The target is a Bet v I/Major latex protein domain-containing protein from Mesangiospermae: MGKLEFELEVKCSADKFWGGMKDTTVLFPKIFSNRFKSIEVVEGDGVNVGTVRLVKYTEDTPVITFAKEKVDLLDDTNKILGYSVIDGELMTHYKSLKGRIEVVPKGEGSLVKWSLEFEKASDEVPDPILMQEYASKAFIGLDTYLLKE

The starting antibody Fv, with heavy (HC) and light (LC) chains each numbered sequentially: VH: QVQLVESGGGVVRPGRSLRLSCAASGFTFSKHAMNWVRQAPGKGLEWVAYIFSKDSPGYYRDSVKGRFTISRDDSKNTLYLQMNSLRTEDTAVYYCARQVWKTYKGVLYHAGLDVWGLGTTVTVSS VL: DIVMTQSPLSLSVTPGEPASISCRSSQSLLYKEDINLLDWYLQKPGHSPQLLIYLASKRFSGVPDRFSGSGSGTEYTLKISRVEAEDVGVYYCMQALRRPYTFGQGTKLEIK

In silico complex, binder last:
């Protein structure tokens, strides 16, 4: 059982950034069209706990082709989203991958707190550092996009 | 012993359909991504399609996209290729192939097509 | 699509002598640091292909140590230090970095 985490300051207000986070099914294929071919809701309403999303990566994305993500927790009041990766090439080497995002007001902007709890399938599997790098880039890109609206 | 056996090939006219099967044994089929690779008579190898897991999306070479569908039934240890609207250029021996994933220097990657079937022949001619 | 170009397309070798096969890609196959997603396969006459080399340089289990792979970026080489009769067949490189996965044209190895 391991954990990765970081905090990132973004320029959007907490309400604005949180709104964008709940709309990533639509926004991420638009913002990151070089990585996401499509994101589809295959179970649930697309927002609330029990939602399962099918993420299809572009042909330009090396190695991986898809992931399924499940919403485990949605706390609108405190702006907390919990999610799990439940299928995809990454799950060949991880027994569990559970992410958590929290958006907290900070000045005129926000502090985005991200963490990933993981269990490796074997001791020789490395920590999933690439998922941390990916999450950071996603938050920066979403912030930039939302500021232009 | 690890084995893949293709079946379902045959001779058909253009525009018809065939369904290929690949029976897997000797390993845990559900833990492996699978591929179809074809070889036209006297030609080289050509990748056709990929599927990771049950109900995951299939990925295809452009020339077969929309006409071919890769699928799998893990309860039967069987990989499928549904081939619709067949063309003469689809004439080939079709192999199924098992894909291996490994970790190296902190990165997950595709580690080759380590097991291949014997192939099944598809001939599309008028 | 990433185009894979092999040379030579045909090679005739005296038993016990070395052989070398080149593979060039239209794009870099470098994924991370020194990880190049390039495989080598051998198809013996009348048989299915078999994996020889993955990650440009790693021998697959059971492959004799007379086979070696090298290269990075867009240029890769398969070497056989001493060719044996059982090495006859067609050799293919394949890139596994991006879809669609693509093979070289093949290099036919024959014994003189």

All structures and binding effects here are computed predictions that only experiments could confirm.

What does HC p.Asp55Tyr / LC p.Leu97Asp / LC p.Arg98Tyr do to the starting design, our first baseline? Predicted affinity falls sharply. In the baseline's CDR-L3, Leu97 rests on target Pro62 and shares a backbone hydrogen bond with target Val63, while Arg98 bonds to the backbone of target Asp60. HC Asp55 only grazes target Lys68. The mutant cannot be placed reliably on the target, but adding a negative charge and removing a positive one near an acidic loop is a plausible cause.

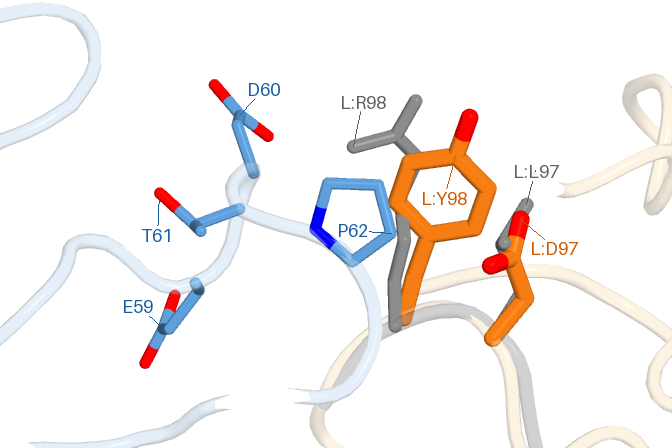
LC p.Leu97Asp / p.Arg98Tyr laid onto the baseline pose, with old side chains gray, new ones orange, and target Glu59 to Pro62 blue. Throughout, dashed lines are the polar contacts of just the one model drawn; the text follows the consensus of the predictions, so the two can differ.

How does HC p.Pro57Val / HC p.Lys102Asp / LC p.Tyr31Ala fare? It ranks far worse. HC Pro57 in CDR-H2 lies against target strand residues Leu54, Lys56 and Phe66, LC Tyr31 in CDR-L1 covers target Pro62 and Val63, and HC Lys102 brushes target His93. No dependable complex emerges. Losing proline's rigidity or tyrosine's broad ring could matter, as could the charge reversal.

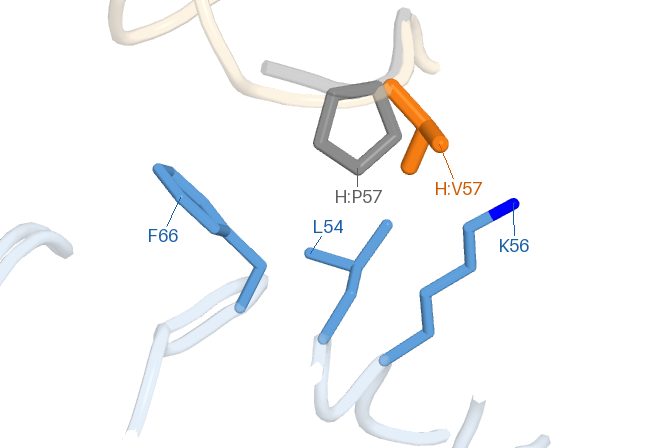
HC p.Pro57Val laid onto the baseline pose beside target Leu54, Lys56 and Phe66.

What follows from HC p.Asp55Leu / HC p.His110Thr / LC p.Leu97Ile? The combination is expected to hurt badly. The LC mutation keeps a hydrophobic side chain at the position facing target Pro62, HC Asp55 makes only a marginal contact, and HC His110 makes no lasting one. The mutant's placement is uncertain, and the old contacts do not explain the loss.

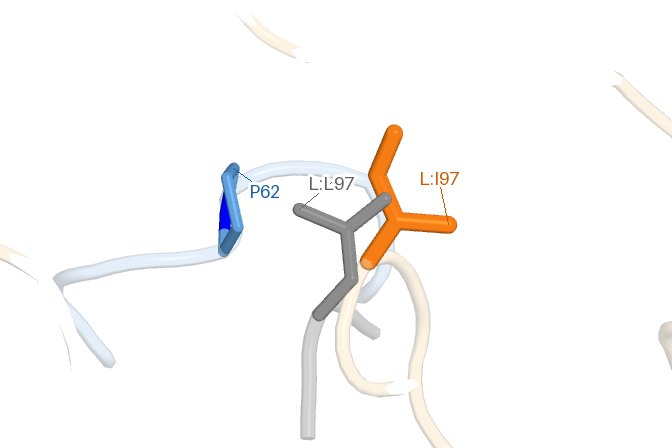
LC p.Leu97Ile beside target Pro62.

Where does HC p.Pro57Trp / LC p.Arg98Tyr / LC p.Arg99Thr rank? It comes out far worse than the baseline. LC Arg99 normally hydrogen-bonds to the backbone of target Thr58 and Ile64 and lies along target Glu59 and Thr65. Both CDR-L3 arginines facing this acidic loop are now gone, and tryptophan may be too bulky for proline's place on the strands. Without a trustworthy complex, both explanations remain inferences.

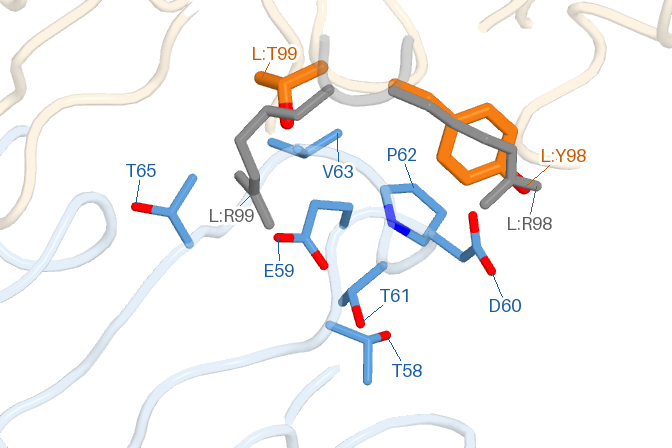
LC p.Arg98Tyr / p.Arg99Thr along the target loop around Glu59, Asp60 and Thr65.

What is the effect of HC p.Ser53Arg / LC p.Tyr31Asn? Predicted affinity falls steeply. HC Ser53 in CDR-H2 hydrogen-bonds to target Asp87. Arginine might seem a natural partner for that carboxylate, but it may be too long for a spot that serine already reaches. Asparagine, meanwhile, offers target Pro62 and Val63 less nonpolar surface than tyrosine. The new contacts cannot be assigned reliably.

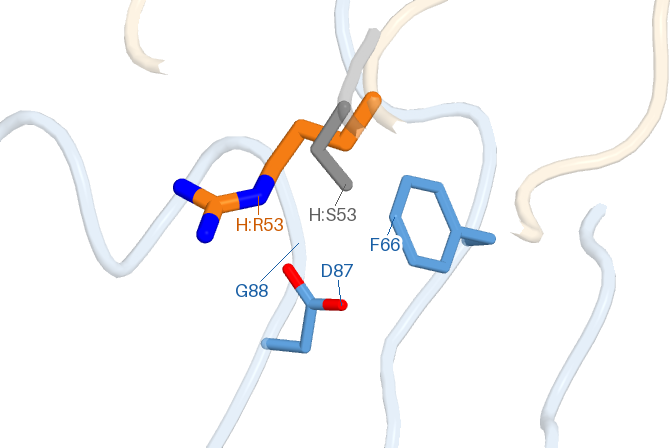
HC p.Ser53Arg near target Phe66, Asp87 and Gly88.

Does HC p.Phe52Pro / HC p.Pro57Ala / LC p.Tyr31Ile help or hurt? It is expected to hurt greatly. The ring of HC Phe52 sits on target Phe66, Gly88 and Glu89, and this mutant removes it along with the ring of LC Tyr31. Adding one proline and removing another could also reshape CDR-H2, although no convincing bound structure is available to show it.

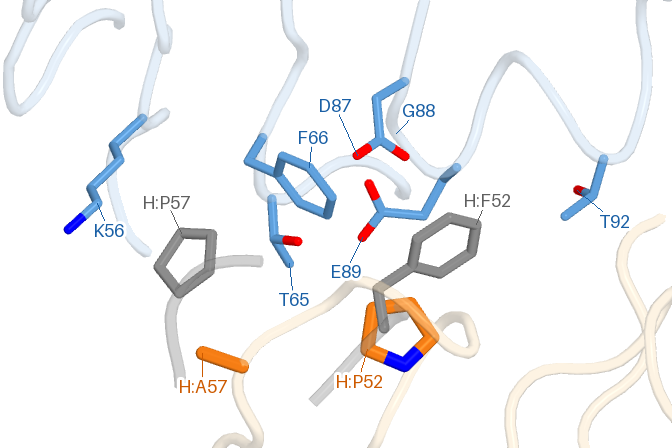
HC p.Phe52Pro / p.Pro57Ala among target residues including Lys56, Phe66 and Glu89.

What about HC p.Tyr109Trp / LC p.Arg99Gln? This pair ranks much worse. HC Tyr109 in CDR-H3 only skims target Val63, whereas LC Arg99 holds the backbone of the target loop. Glutamine can donate hydrogen bonds, but it is shorter and uncharged, so it may substitute poorly. With the binding geometry unresolved, crowding by tryptophan is also possible.

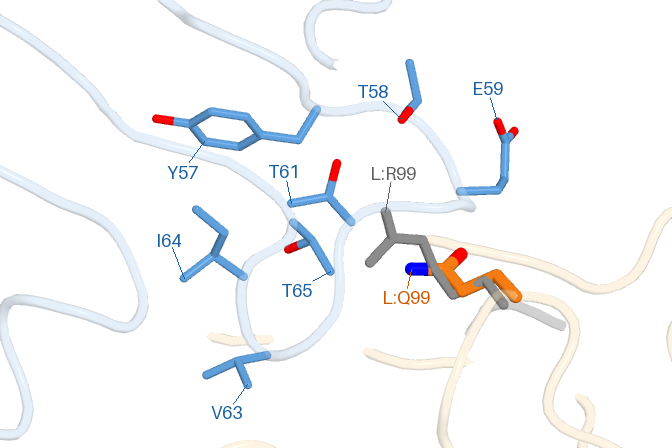
LC p.Arg99Gln near target Thr58, Glu59, Ile64 and Thr65.

How does the design respond to HC p.Leu108Glu / LC p.Tyr31Val / LC p.Arg98His? There is a large fall in predicted affinity. HC Leu108 in CDR-H3 nestles against target Glu89, Leu90 and His93, so glutamate would probably put like charges together. The LC mutations also shorten the side chains that meet target Pro62, Val63 and Asp60. The mutant has no well-defined placement to help separate these effects.

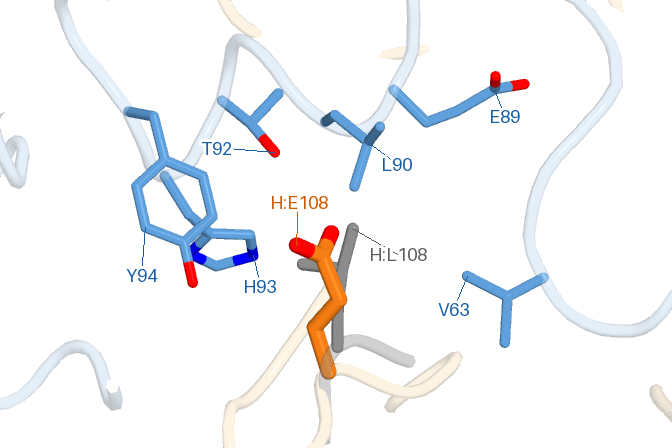
HC p.Leu108Glu facing target Glu89, Leu90 and His93.

What happens with HC p.Tyr109Ala / LC p.Leu97Ile? Predicted affinity rises, and this mutant becomes the baseline. HC Ala109 gives up tyrosine's glancing contact with target Val63. LC Ile97 still rests on target Pro62, though without the backbone bond to Val63. Elsewhere, HC Phe52 gains packing against target Thr92, and HC Thr103 gains a hydrogen bond to target His93. A smaller residue at HC 109 may let CDR-H3 settle differently, but neither mutation is tested alone. The same isoleucine appears in an earlier, much poorer mutant, so a combination's result need not apply to each of its members.

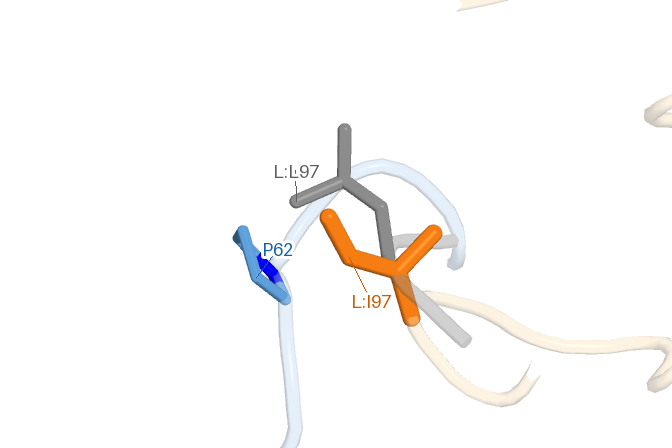
LC p.Leu97Ile with target Pro62.

On this new baseline, what does HC p.Ser56Asn / LC p.Ile97Arg / LC p.Arg99Asp do? It ranks far worse. Before mutation, HC Ser56 touches target Phe66, LC Ile97 meets target Pro62, and LC Arg99 lies on target Thr65. No credible complex is predicted afterward. Aspartate may be repelled by target Glu59 and Asp60, and arginine may be a poor match for the nonpolar proline ring.

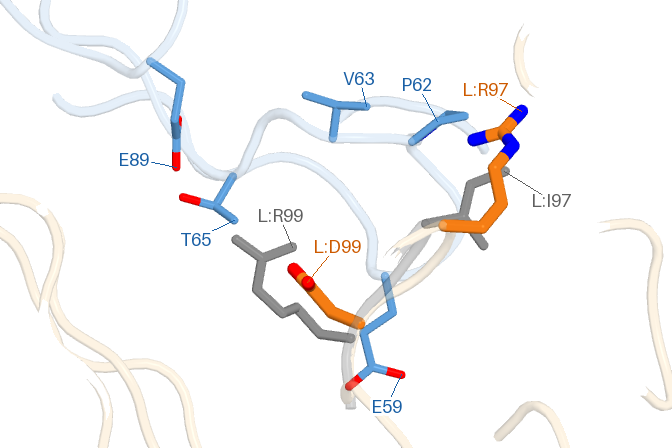
LC p.Ile97Arg / p.Arg99Asp laid onto the baseline pose near target Glu59, Pro62 and Thr65.

How does HC p.Phe52Glu / p.Tyr59Trp compare? Its predicted affinity falls a long way. Glutamate replaces a ring that spans target Phe66, Gly88, Glu89 and Thr92, probably costing packing while bringing negative charge close to Glu89. HC Tyr59 lies against target Thr65 and bonds to its backbone, a geometry that tryptophan, with no hydroxyl, may not reproduce. The mutant's own contacts remain uncertain.

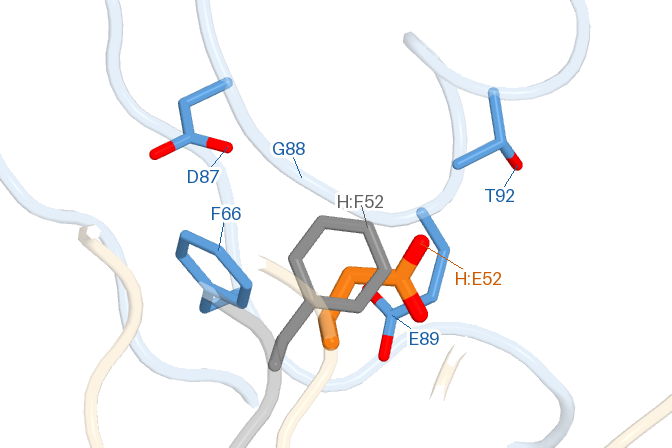
HC p.Phe52Glu near target Phe66, Gly88, Glu89 and Thr92.

What comes of HC p.Phe52Tyr / p.Trp101Phe / p.Thr103Phe? The set is expected to help, and all three mutations pass into the baseline. HC Tyr52 keeps the ring contacts with target Phe66, Gly88 and Glu89 and adds hydrogen bonds to Gly88 and Thr92. In CDR-H3, Phe101 covers target Val63 and Glu89 as tryptophan does, and its backbone bonds to target His93. HC Phe103 trades threonine's hydrogen bond to that histidine for broad packing across target His93, Tyr94, Val125 and Pro126, a patch of rings and nonpolar groups that should suit phenylalanine.

Nearby, HC Tyr50 gains contact with target Thr65, HC Leu108 shifts from target His93 to Leu90, and framework HC Lys65 loses its salt bridge to target Glu59. The gain cannot be assigned to any one mutation.

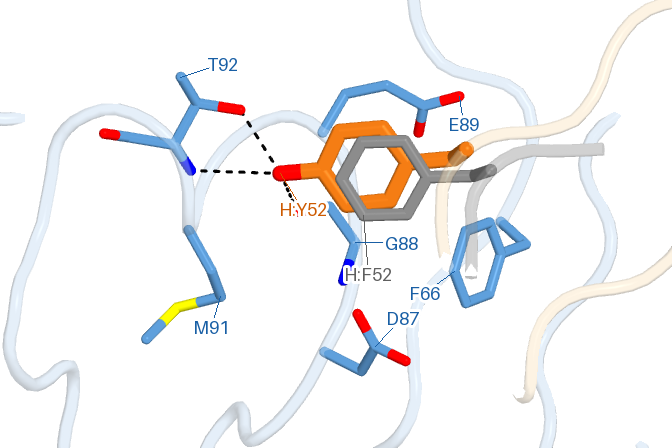
HC p.Phe52Tyr beside target Phe66, Gly88, Glu89 and Thr92.

What difference does HC p.Ser53Ala / LC p.Tyr31Phe make? Predicted affinity falls markedly, although each mutation removes only a hydroxyl. HC Ala53 cannot keep the hydrogen bond to target Asp87, and LC Phe31 retains target Pro62 but loses Val63. Other bonds also go, including those from HC Tyr50 to target Glu89 and from the HC Asp55 backbone to target Lys68. New contacts at HC Tyr52 and Leu108 apparently do not compensate. One or both hydroxyls may help keep the wider interface aligned.

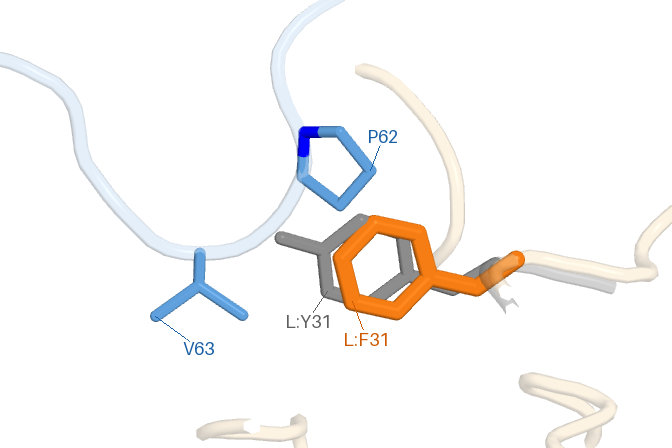
LC p.Tyr31Phe beside target Pro62 and Val63.

Where does HC p.Phe101Leu / LC p.Ile97Leu land? It ranks about level with the baseline and is not carried forward. HC Leu101 loses the ring's contact with target Val63 but keeps both the packing against Glu89 and the backbone bond to His93. LC Leu97 meets target Pro62 just as isoleucine does. Both positions seem to tolerate some change in hydrophobic shape.

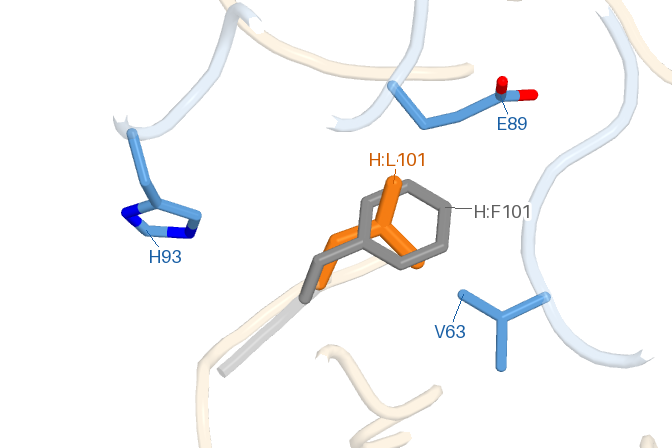
HC p.Phe101Leu with target Val63, Glu89 and His93.

What results from HC p.Tyr52Phe / LC p.Lys32Phe? Predicted affinity is essentially unchanged, and the baseline stays. HC Phe52 gives up the hydrogen bonds to target Gly88 and Thr92 while still covering the same patch, which suggests that the ring matters more than the hydroxyl. In CDR-L1, Lys32 hardly reaches target Leu130, and phenylalanine finds no consistent partner there.

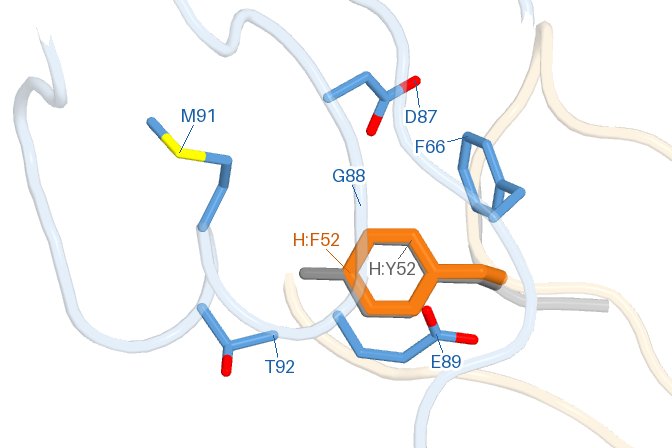
HC p.Tyr52Phe near target Phe66, Gly88, Glu89 and Thr92.

And HC p.Tyr52Phe / LC p.Ile97Thr? This mutant ranks better and becomes the baseline. HC Phe52 again sheds tyrosine's hydrogen bonds and rests on target Phe66, Gly88, Glu89 and Thr92. LC Thr97 exchanges packing against target Pro62 for light contact with Asp60, Thr61 and Pro62. Since the previous pair shares the HC mutation and is neutral, threonine is the likelier contributor, though it is not tested alone. A small polar residue may suit the edge of this loop, but the contacts do not clearly account for the gain.

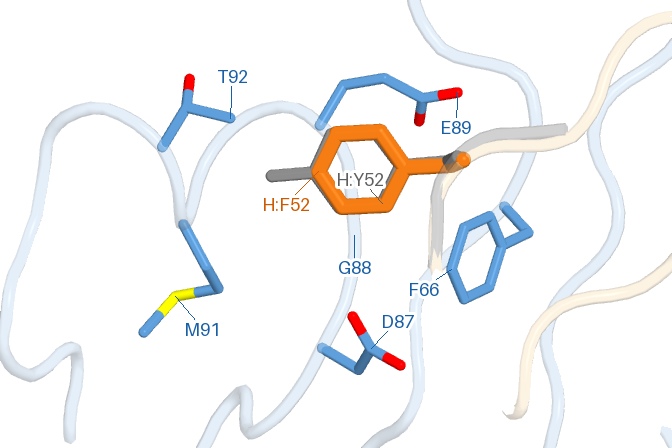
HC p.Tyr52Phe with target Phe66, Asp87, Gly88, Glu89, Met91 and Thr92.

How does HC p.Tyr50Leu / p.Gly106Val perform? It is expected to hurt severely, so the baseline is kept. HC Tyr50 in CDR-H2 leans on target Thr65 and hydrogen-bonds to Glu89, whereas leucine scarcely reaches the first and cannot bond to the second. HC Val106 in CDR-H3 picks up target Ile129, and HC Tyr59 picks up target Glu59. However, contacts vanish between HC Asp55 and target Lys68, HC Pro57 and target Leu54, and LC Arg99 and target Tyr57. Losing the tyrosine, or glycine's flexibility, may shift how the antibody sits.

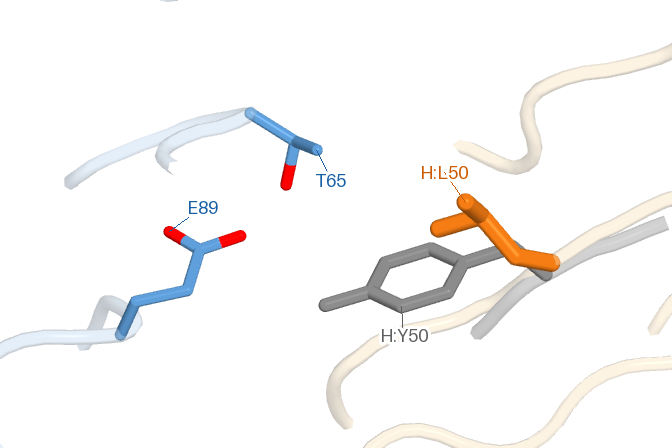
HC p.Tyr50Leu beside target Thr65 and Glu89.

The best design overall ranks far better than the start and carries HC p.Trp101Phe / HC p.Thr103Phe / HC p.Tyr109Ala / LC p.Leu97Thr: VH: QVQLVESGGGVVRPGRSLRLSCAASGFTFSKHAMNWVRQAPGKGLEWVAYIFSKDSPGYYRDSVKGRFTISRDDSKNTLYLQMNSLRTEDTAVYYCARQVFKFYKGVLAHAGLDVWGLGTTVTVSS VL: DIVMTQSPLSLSVTPGEPASISCRSSQSLLYKEDINLLDWYLQKPGHSPQLLIYLASKRFSGVPDRFSGSGSGTEYTLKISRVEAEDVGVYYCMQATRRPYTFGQGTKLEIK

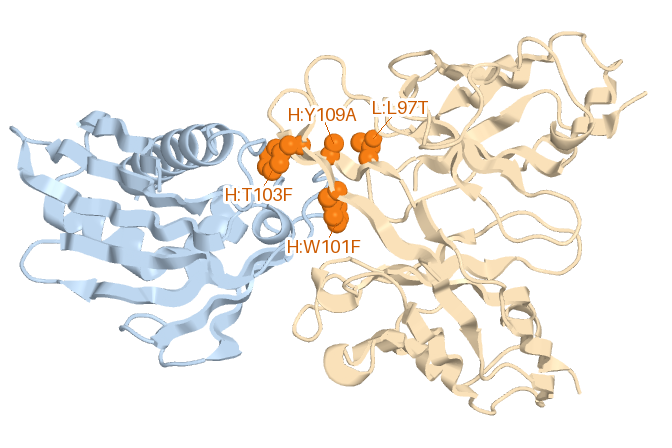
The final complex, with the target pale blue, the binder pale orange, and side chains that differ from the start as orange spheres.

What, then, does this target want from a binder? The predictions favor aromatic packing supported by well-placed hydrogen bonds, though all the evidence comes from combined mutations. In CDR-H2, that means phenylalanine or tyrosine at HC 52 over target Phe66, Gly88 and Glu89, and HC Pro57 against the strands. It also means keeping the hydroxyl-bearing HC Tyr50, Ser53 and Tyr59 for target Glu89, Asp87 and Thr65, respectively. In CDR-H3, the favored pattern is a hydrophobic residue at 101, phenylalanine at 103 over target His93, Tyr94, Val125 and Pro126, leucine at 108, and alanine at 109.

On the LC, the predictions favor Tyr31 over target Pro62 and Val63, an uncharged residue such as threonine at 97, and arginines at 98 and 99. In the final model, LC Arg98 forms a salt bridge with target Asp60, and LC Arg99 bonds to the backbone of target Tyr57, Thr58 and Glu59. The modelled results argue against placing acidic side chains near target Glu59, Asp60 or Glu89, replacing those arginines, or stripping the rings from HC 50, HC 52 and LC 31.